# Editing a minibinder against a cold shock domain-containing protein

Our target was a cold shock domain-containing protein from Campylobacterales.

Target sequence: MTGQVIAFDNETNEGWILGKNNKKYSFHIGEWLSECKIVVGQKIYYEIEEDEARNIQVYKAIFSFRVDVCVVE

Starting binder sequence: MSARARRLFRQLRFAIRRYDREFPKGQAEDALIEIYVAFRDLKRELRGSSAQALLKFRRYKEGTIDMIRRRDPAAAAILERKLAAQ

Structure prediction before any mutation:
Amino acid sequence: MTGQVIAFDNETNEGWILGKNNKKYSFHIGEWLSECKIVVGQKIYYEIEEDEARNIQVYKAIFSFRVDVCVVE
Amino acid sequence: MSARARRLFRQLRFAIRRYDREFPKGQAEDALIEIYVAFRDLKRELRGSSAQALLKFRRYKEGTIDMIRRRDPAAAAILERKLAAQ
């Protein structure tokens, strides 16, 4: 599934995403599986498990030959 | 990642949510025990695992300990010590 980060709370280490289905899902920082910083507006792929976002990866630019480029809207 | 590792991460996430919900009530201590057990078992299960699985473990561990430390520094210190001793 695809969506974007809408909030992140540094005190709980939890955030929220908005899916393309227009639904919100929470995630724990442990589900953030990218070297990119967590930034509001970051485009992501994710899975849903128990009403939370899991295994979150950053949507990558297709023109990088060496490393994935972090994309911010 | 193995099916057992996936179950342990679900167990861990459930325990973290329980701790967050129950703190500072007495059942928060039960959740801390569940968090420790999940981390202990994950550490064993993830030996030799992919970089992605190890990243997930590290971020869960660092993020969870940081959250506990902000609320109950003594509990965080105990958890860190127990996990280091393994």
């Amino acid at each position: 599934m695809t969506g974007q980060v809408i909030a992140f709370d540094n005190e709980t280490n939890e955030g929220w995403i908005l899916g393309k289905n227009n639904k919100k899902y929470s995630f724990h920082i442990g589900e953030w599986l990218s070297e990119c910083k967590i930034v509001v507006g970051q485009k992501i792929y994710y899975e849903i498990e128990e009403d939370e976002a899991r295994n979150i990866q950053v949507y990558k630019a297709i023109f990088s030959f060496r490393v994935d480029v972090c994309v911010v809207e | 990642m193995s099916a057992r590792a996936r179950r342990l991460f679900r167990q861990l996430r459930f325990a973290i949510r329980r701790y967050d919900r129950e703190f500072p009530k007495g059942q928060a201590e039960d959740a801390l025990i569940e968090i420790y057990v999940a981390f202990r078992d994950l550490k064993r299960e993830l030996r030799g695992s992919s970089a992605q699985a190890l990243l997930k473990f590290r971020r869960y561990k660092e993020g969870t300990i940081d959250m506990i430390r902000r609320r109950d520094p003594a509990a965080a210190a105990i958890l860190e010590r127990k996990l280091a001793a393994q």

All the structures and binding effects here came from computation, and none from experiment.

## 1. K56A

Let's begin in the binder's third helix, with K56A. The original lysine formed a salt bridge with target E31, lay against target L33 and hydrogen-bonded to target N55.

The modelled interaction got far weaker, so the starting design remained our incumbent, the best design so far. The variant could not be placed reliably on the target. Alanine has neither lysine's charge nor its reach, so this one edit probably gave up both the polar contacts and the packing.

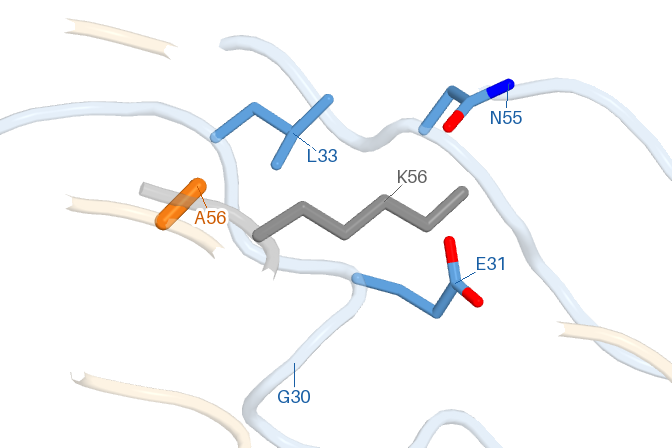
K56A laid onto the incumbent's pose, with the old side chain in gray, the new one in orange, and target G30, E31, L33 and N55 in blue. The close-ups each come from a single predicted structure, whose polar contacts are dashed; only those that persist from model to model count as bonds in the text.

## 2. T64R

Further along that helix, T64R put a long, positive arginine in place of a threonine that only grazed target H28.

This variant came out far behind in the prediction, with no trustworthy bound arrangement to inspect. Perhaps the space beside H28 could hold a threonine but nothing as large as arginine. A residue that makes little contact may still have little room.

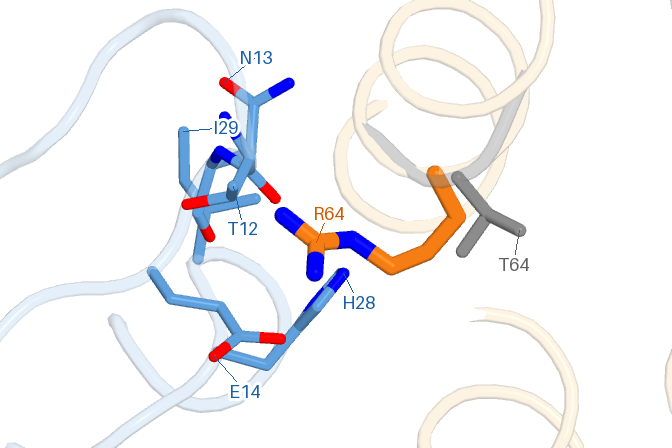
T64R superimposed on the incumbent's pose, with target T12, N13, E14, H28 and I29.

## 3. I16Q

Now over to the binder's first helix, where I16 rested against the same target histidine, H28. I16Q exchanged its branched hydrocarbon for a polar amide.

Predicted binding was sharply reduced, and the binder's position became uncertain. The likely reading is that the histidine ring benefited from a firm, nonpolar neighbour, a role that flexible, water-loving glutamine filled poorly.

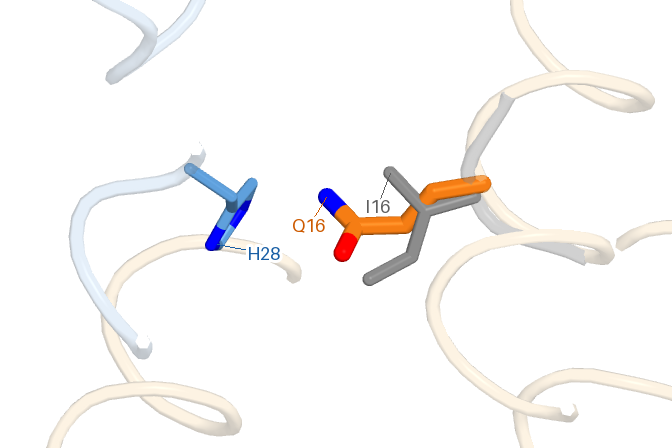
I16Q overlaid on the incumbent's pose, beside target H28.

## 4. R13K

What about an edit that preserves charge? R13K, in helix 1, replaced an arginine that made salt bridges to target E14 and E52 while leaning on H28.

It underperformed badly in silico and yielded no dependable pose. Positive charge alone was apparently not enough. Arginine's broad, flat guanidinium group can span carboxylates and lie against a ring, and lysine's compact amine may have been unable to do both.

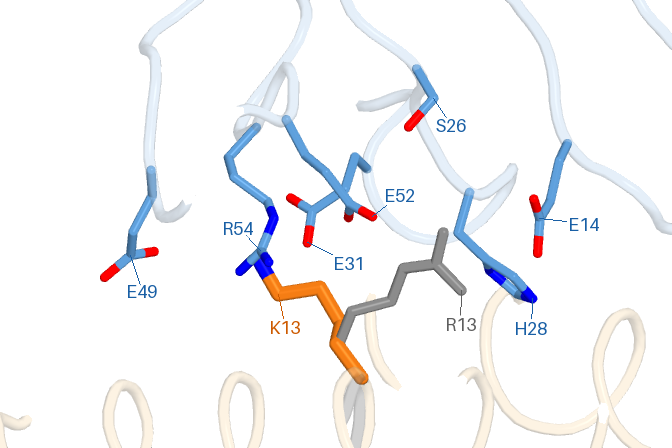
R13K laid onto the incumbent's pose, among target residues including E14, H28 and E52.

## 5. K56D

K56D put a short, negative aspartate in place of the binder lysine that paired with target E31 and also touched L33 and N55.

The variant fell far behind the incumbent in the prediction. No reliable complex emerged, but the chemistry suggests a reason. Like alanine, aspartate removed the long, positive side chain, and it may also have been repelled by E31.

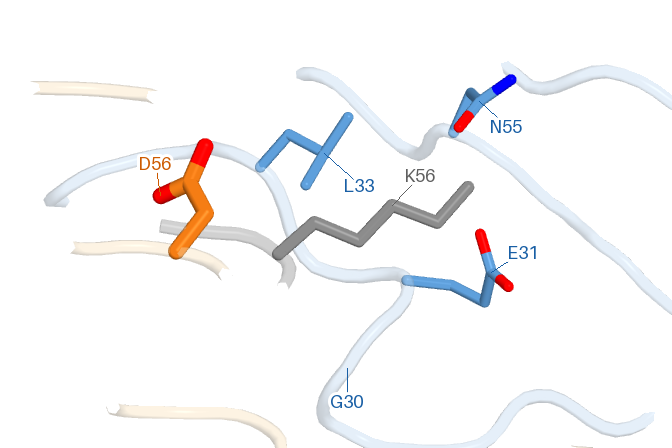
K56D superimposed on the incumbent's pose, with target G30, E31, L33 and N55.

## 6. G63L

Binder G63, in helix 3, used its backbone to hydrogen-bond with target N13. G63L gave it the side chain of leucine, a residue that generally suits helices better than glycine does.

The modelled interaction became much weaker, and no clear docking arrangement was found. The backbone probably had to approach the target closely here, leaving no space for leucine, whatever it offered the helix.

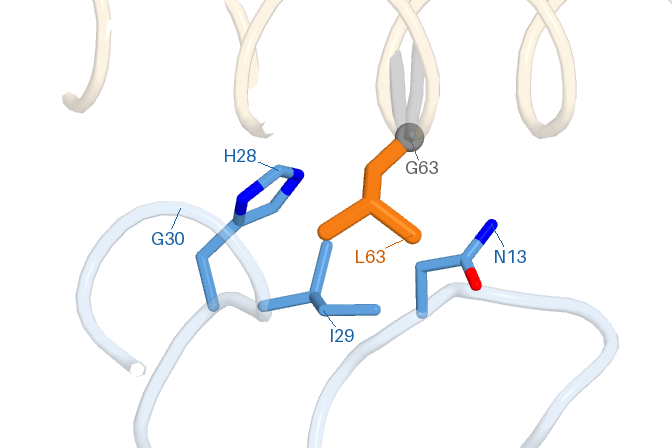
G63L overlaid on the incumbent's pose, with target N13, H28, I29 and G30.

## 7. L55Y

Next came a contact between leucines, with binder L55 in helix 3 nestled against L33 in a target loop. L55Y introduced a larger, aromatic side chain tipped with a hydroxyl.

Predicted binding was reduced, plainly though less severely than with the earlier edits. The pose was uncertain, so we can only infer that a rigid tyrosine ring fitted against L33 less comfortably than leucine had.

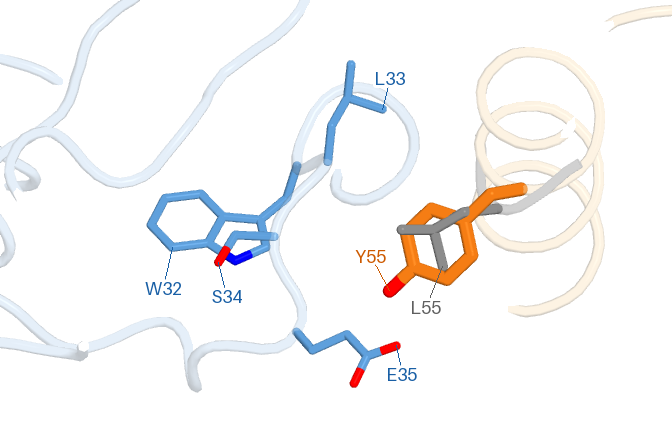
L55Y with target W32, L33, S34 and E35.

## 8. Y60E

Binder Y60, also in helix 3, lay across target H28, G30 and E31 and hydrogen-bonded to E31. Y60E traded that tyrosine for glutamate.

In silico, this variant underperformed by a wide margin, and its placement was unresolved. Losing the ring presumably removed a broad packing surface, while the new negative charge would have sat near E31. This edit alone could not separate those costs.

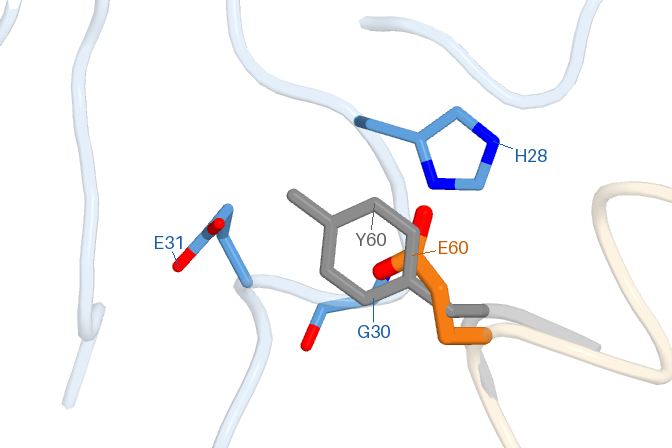
Y60E laid onto the incumbent's pose, with target H28, G30 and E31.

## 9. R13F

Back in helix 1, R13F put a flat, uncharged phenylalanine where the binder's arginine had touched target H28 and bridged E14 and E52.

The prediction put it far behind, without a convincing bound structure. Think of this alongside R13K: lysine offered charge without a flat face, and phenylalanine a flat face without charge. The site seemed to need the combination that arginine supplied.

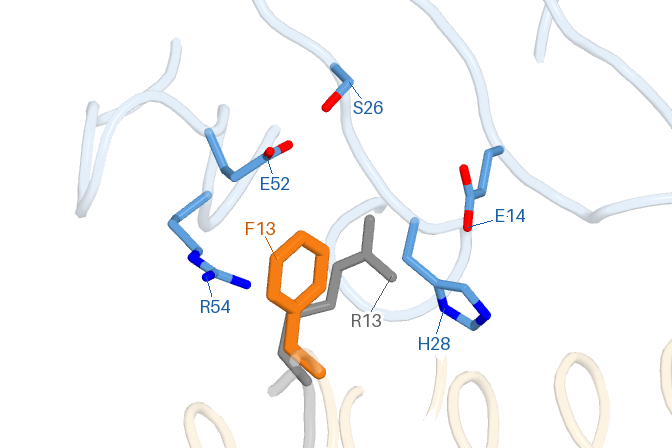
R13F with target E14, S26, H28, E52 and R54.

## 10. R70K

Toward the end of helix 3, binder R70 rested against E11 in a target loop. R70K shortened the side chain a little and kept its positive charge.

This variant came out ahead in the prediction and became the incumbent. K70 still lay against E11, and it added a hydrogen bond to the backbone of target N10, which plausibly accounted for the gain. Notice that the same exchange had been costly at binder position 13. Whether an edit is conservative depends on what the side chain was doing.

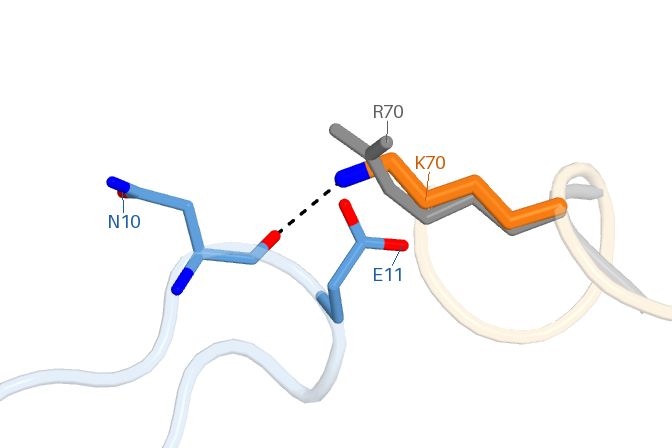
R70K with target N10 and E11.

## 11. Q86S

With R70K carried forward, Q86S changed the binder's last residue to a smaller polar one. This loop glutamine had no persistent contact with the target.

Predicted binding was essentially unchanged, and the edit was not kept. Serine found no lasting partner either, as we might expect of a chain end away from the interface.

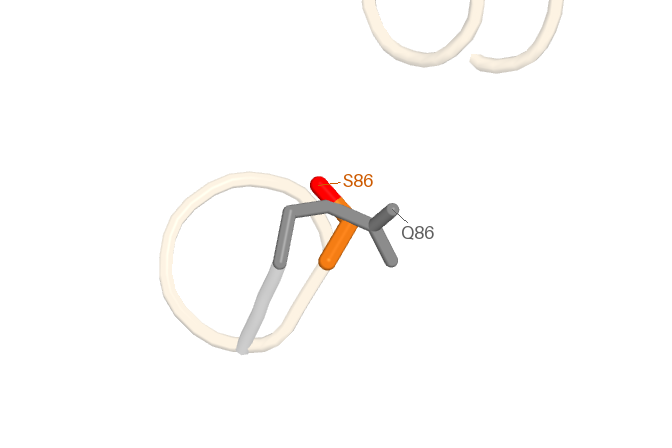
Q86S, with no target residue near enough to be drawn.

## 12. G63L

G63L then came up again, this time in the binder carrying K70. As before, it replaced the helix 3 glycine whose backbone hydrogen-bonded to target N13.

The variant greatly underperformed the incumbent in silico and again lacked a reliable pose. The added hydrogen bond at binder position 70 did not rescue it, which was consistent with leucine obstructing a close approach in both designs.

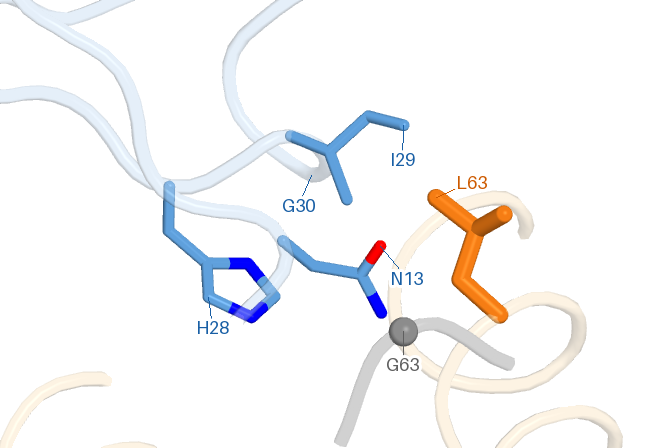
G63L with target N13, H28, I29 and G30.

## 13. D66T

About one helical turn along, binder D66 also hydrogen-bonded to target N13. D66T replaced its carboxylate with threonine's hydroxyl and methyl groups.

Here the modelled interaction weakened greatly, leaving no dependable view of the new contacts. Threonine can form hydrogen bonds, but it may have lacked the reach or geometry to meet N13. Its branching close to the backbone could also have strained the helix.

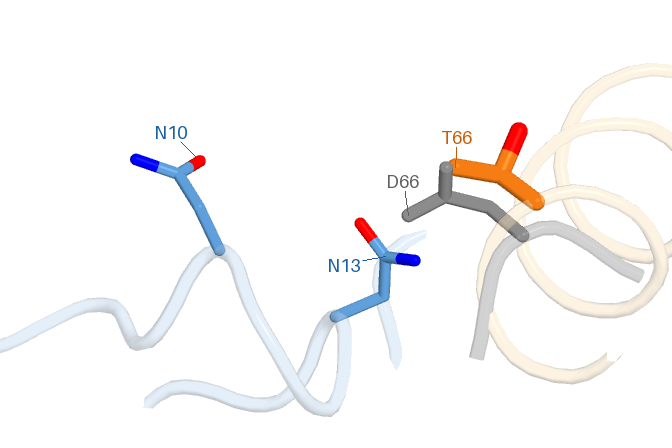
D66T with target N10 and N13.

## 14. D30G

D30G took us to the binder's second helix. It removed the side chain of an aspartate that made no sustained contact with the target.

Predicted binding was greatly improved, and this variant, carrying both D30G and R70K, became the incumbent. G30 had no regular target partner either, and elsewhere binder R17 stopped packing against target E52. The contacts did not explain the gain. Removing a negative charge might have helped against an acidic target, or glycine might have let the helices settle differently, but both ideas are conjecture.

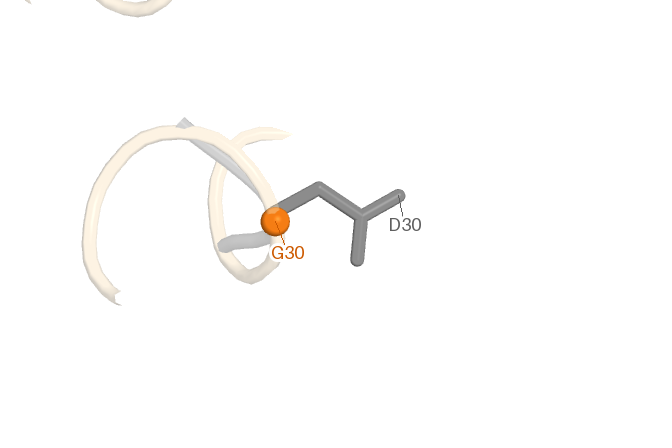
D30G, with no target residue within drawing distance.

## 15. K56E

On that new background, K56E revisited the binder lysine that engaged target E31, L33 and N55. Glutamate reaches further than aspartate and carries the same negative charge.

It finished far behind in the prediction, and the binder could not be positioned with confidence. Alanine, aspartate and glutamate had now all fared poorly here. Because the neutral replacement suffered too, loss of lysine's contacts was a likelier common cause than repulsion alone.

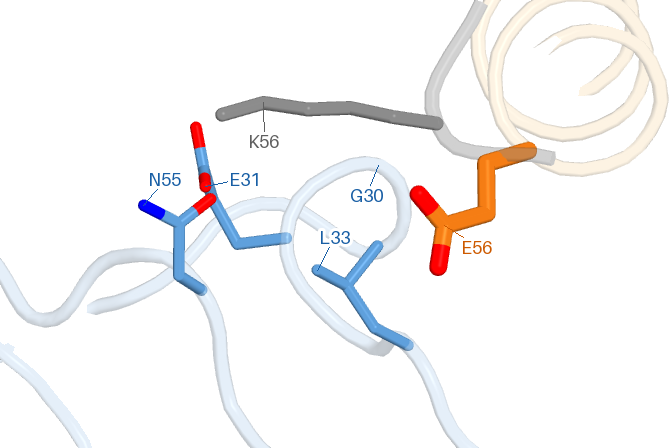
K56E overlaid on the incumbent's pose, with target G30, E31, L33 and N55.

## 16. M67R

Binder M67, in helix 3, sat against target T12. M67R exchanged the nonpolar methionine for a positive arginine near the target's acidic residues.

Predicted binding was greatly reduced, so the incumbent stayed. Yet R67 packed against target T12 and E14, hydrogen-bonded to the T12 backbone and formed a salt bridge with E14. Binder R13 also gained a salt bridge to target E31, and binder T64 a hydrogen bond to target H28.

So what was lost? Binder R13 gave up its bridge to E14 and its packing on H28, and binder R10 lost its bridge to target E49. The new arginine may have competed with R13 for E14, disturbing an arrangement worth more than the contacts it added.

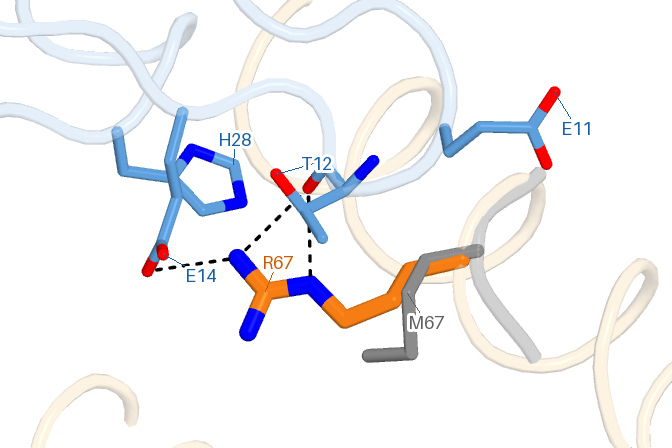
M67R with target E11, T12, E14 and H28.

## 17. Q52R

Near the start of helix 3, binder Q52 only brushed target L33 and Q57 in the incumbent. Q52R made that side chain longer and positively charged.

The modelled interaction stayed about the same, and the edit was not carried forward. Arginine skimmed those residues just as lightly. With no acidic partner engaged, extra positive charge at this edge apparently offered little.

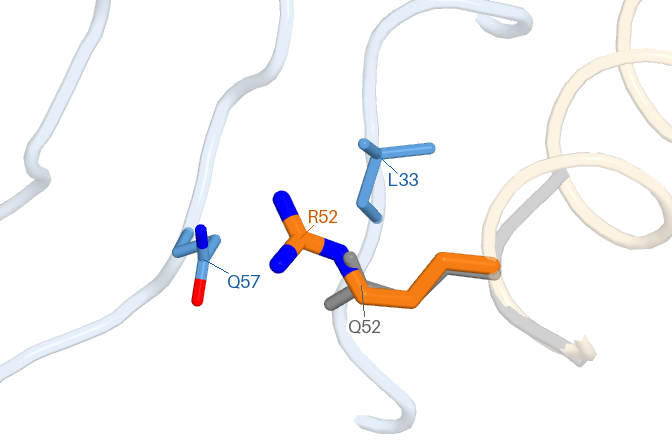
Q52R with target L33 and Q57.

## What the predictions favored

The best design overall carried D30G and R70K. It far outperformed the starting binder in silico, and its interface was predicted with confidence.

Final binder sequence: MSARARRLFRQLRFAIRRYDREFPKGQAEGALIEIYVAFRDLKRELRGSSAQALLKFRRYKEGTIDMIRKRDPAAAAILERKLAAQ

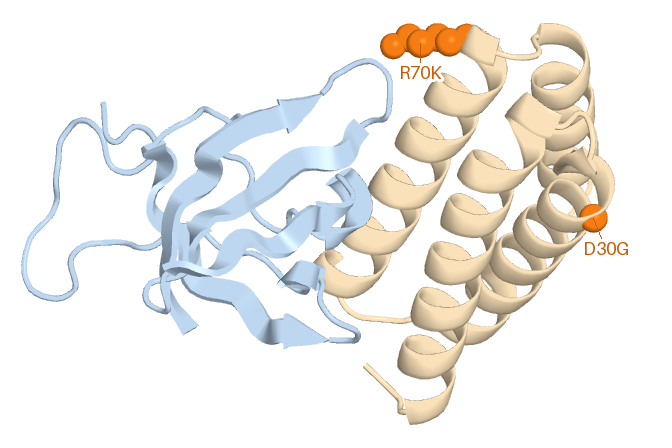
The whole final complex, with the target in pale blue, the binder in pale orange and the side chains that differ from the start as orange spheres.

So what did this target want from a binder? On helix 1, the predictions favored arginine at 13, bridging target E14 and E52 beside H28, and nonpolar isoleucine at 16 against that histidine. Binder R10 and R17 supplied further salt bridges, though neither was edited.

On helix 3, they favored lysine at 56 and tyrosine at 60 around target E31, with leucine at 55 against target L33. Binder R59, also untested, hydrogen-bonded to the backbone of target W32 and S34. Facing target N10 through N13, the preferred binder residues were tiny glycine at 63, hydrogen-bonding aspartate at 66, uncharged methionine at 67 and lysine at 70. Away from the contacts, glycine at 30 was favored for reasons that remained unclear.

The predictions argued against acidic replacements near target E31, against bulk at binder positions 63 and 64, and against an arginine at 67 that could compete with R13. Acidic as this target was, they favored positive side chains whose shape and reach suited a particular partner, with the packing around target H28 and L33 left intact.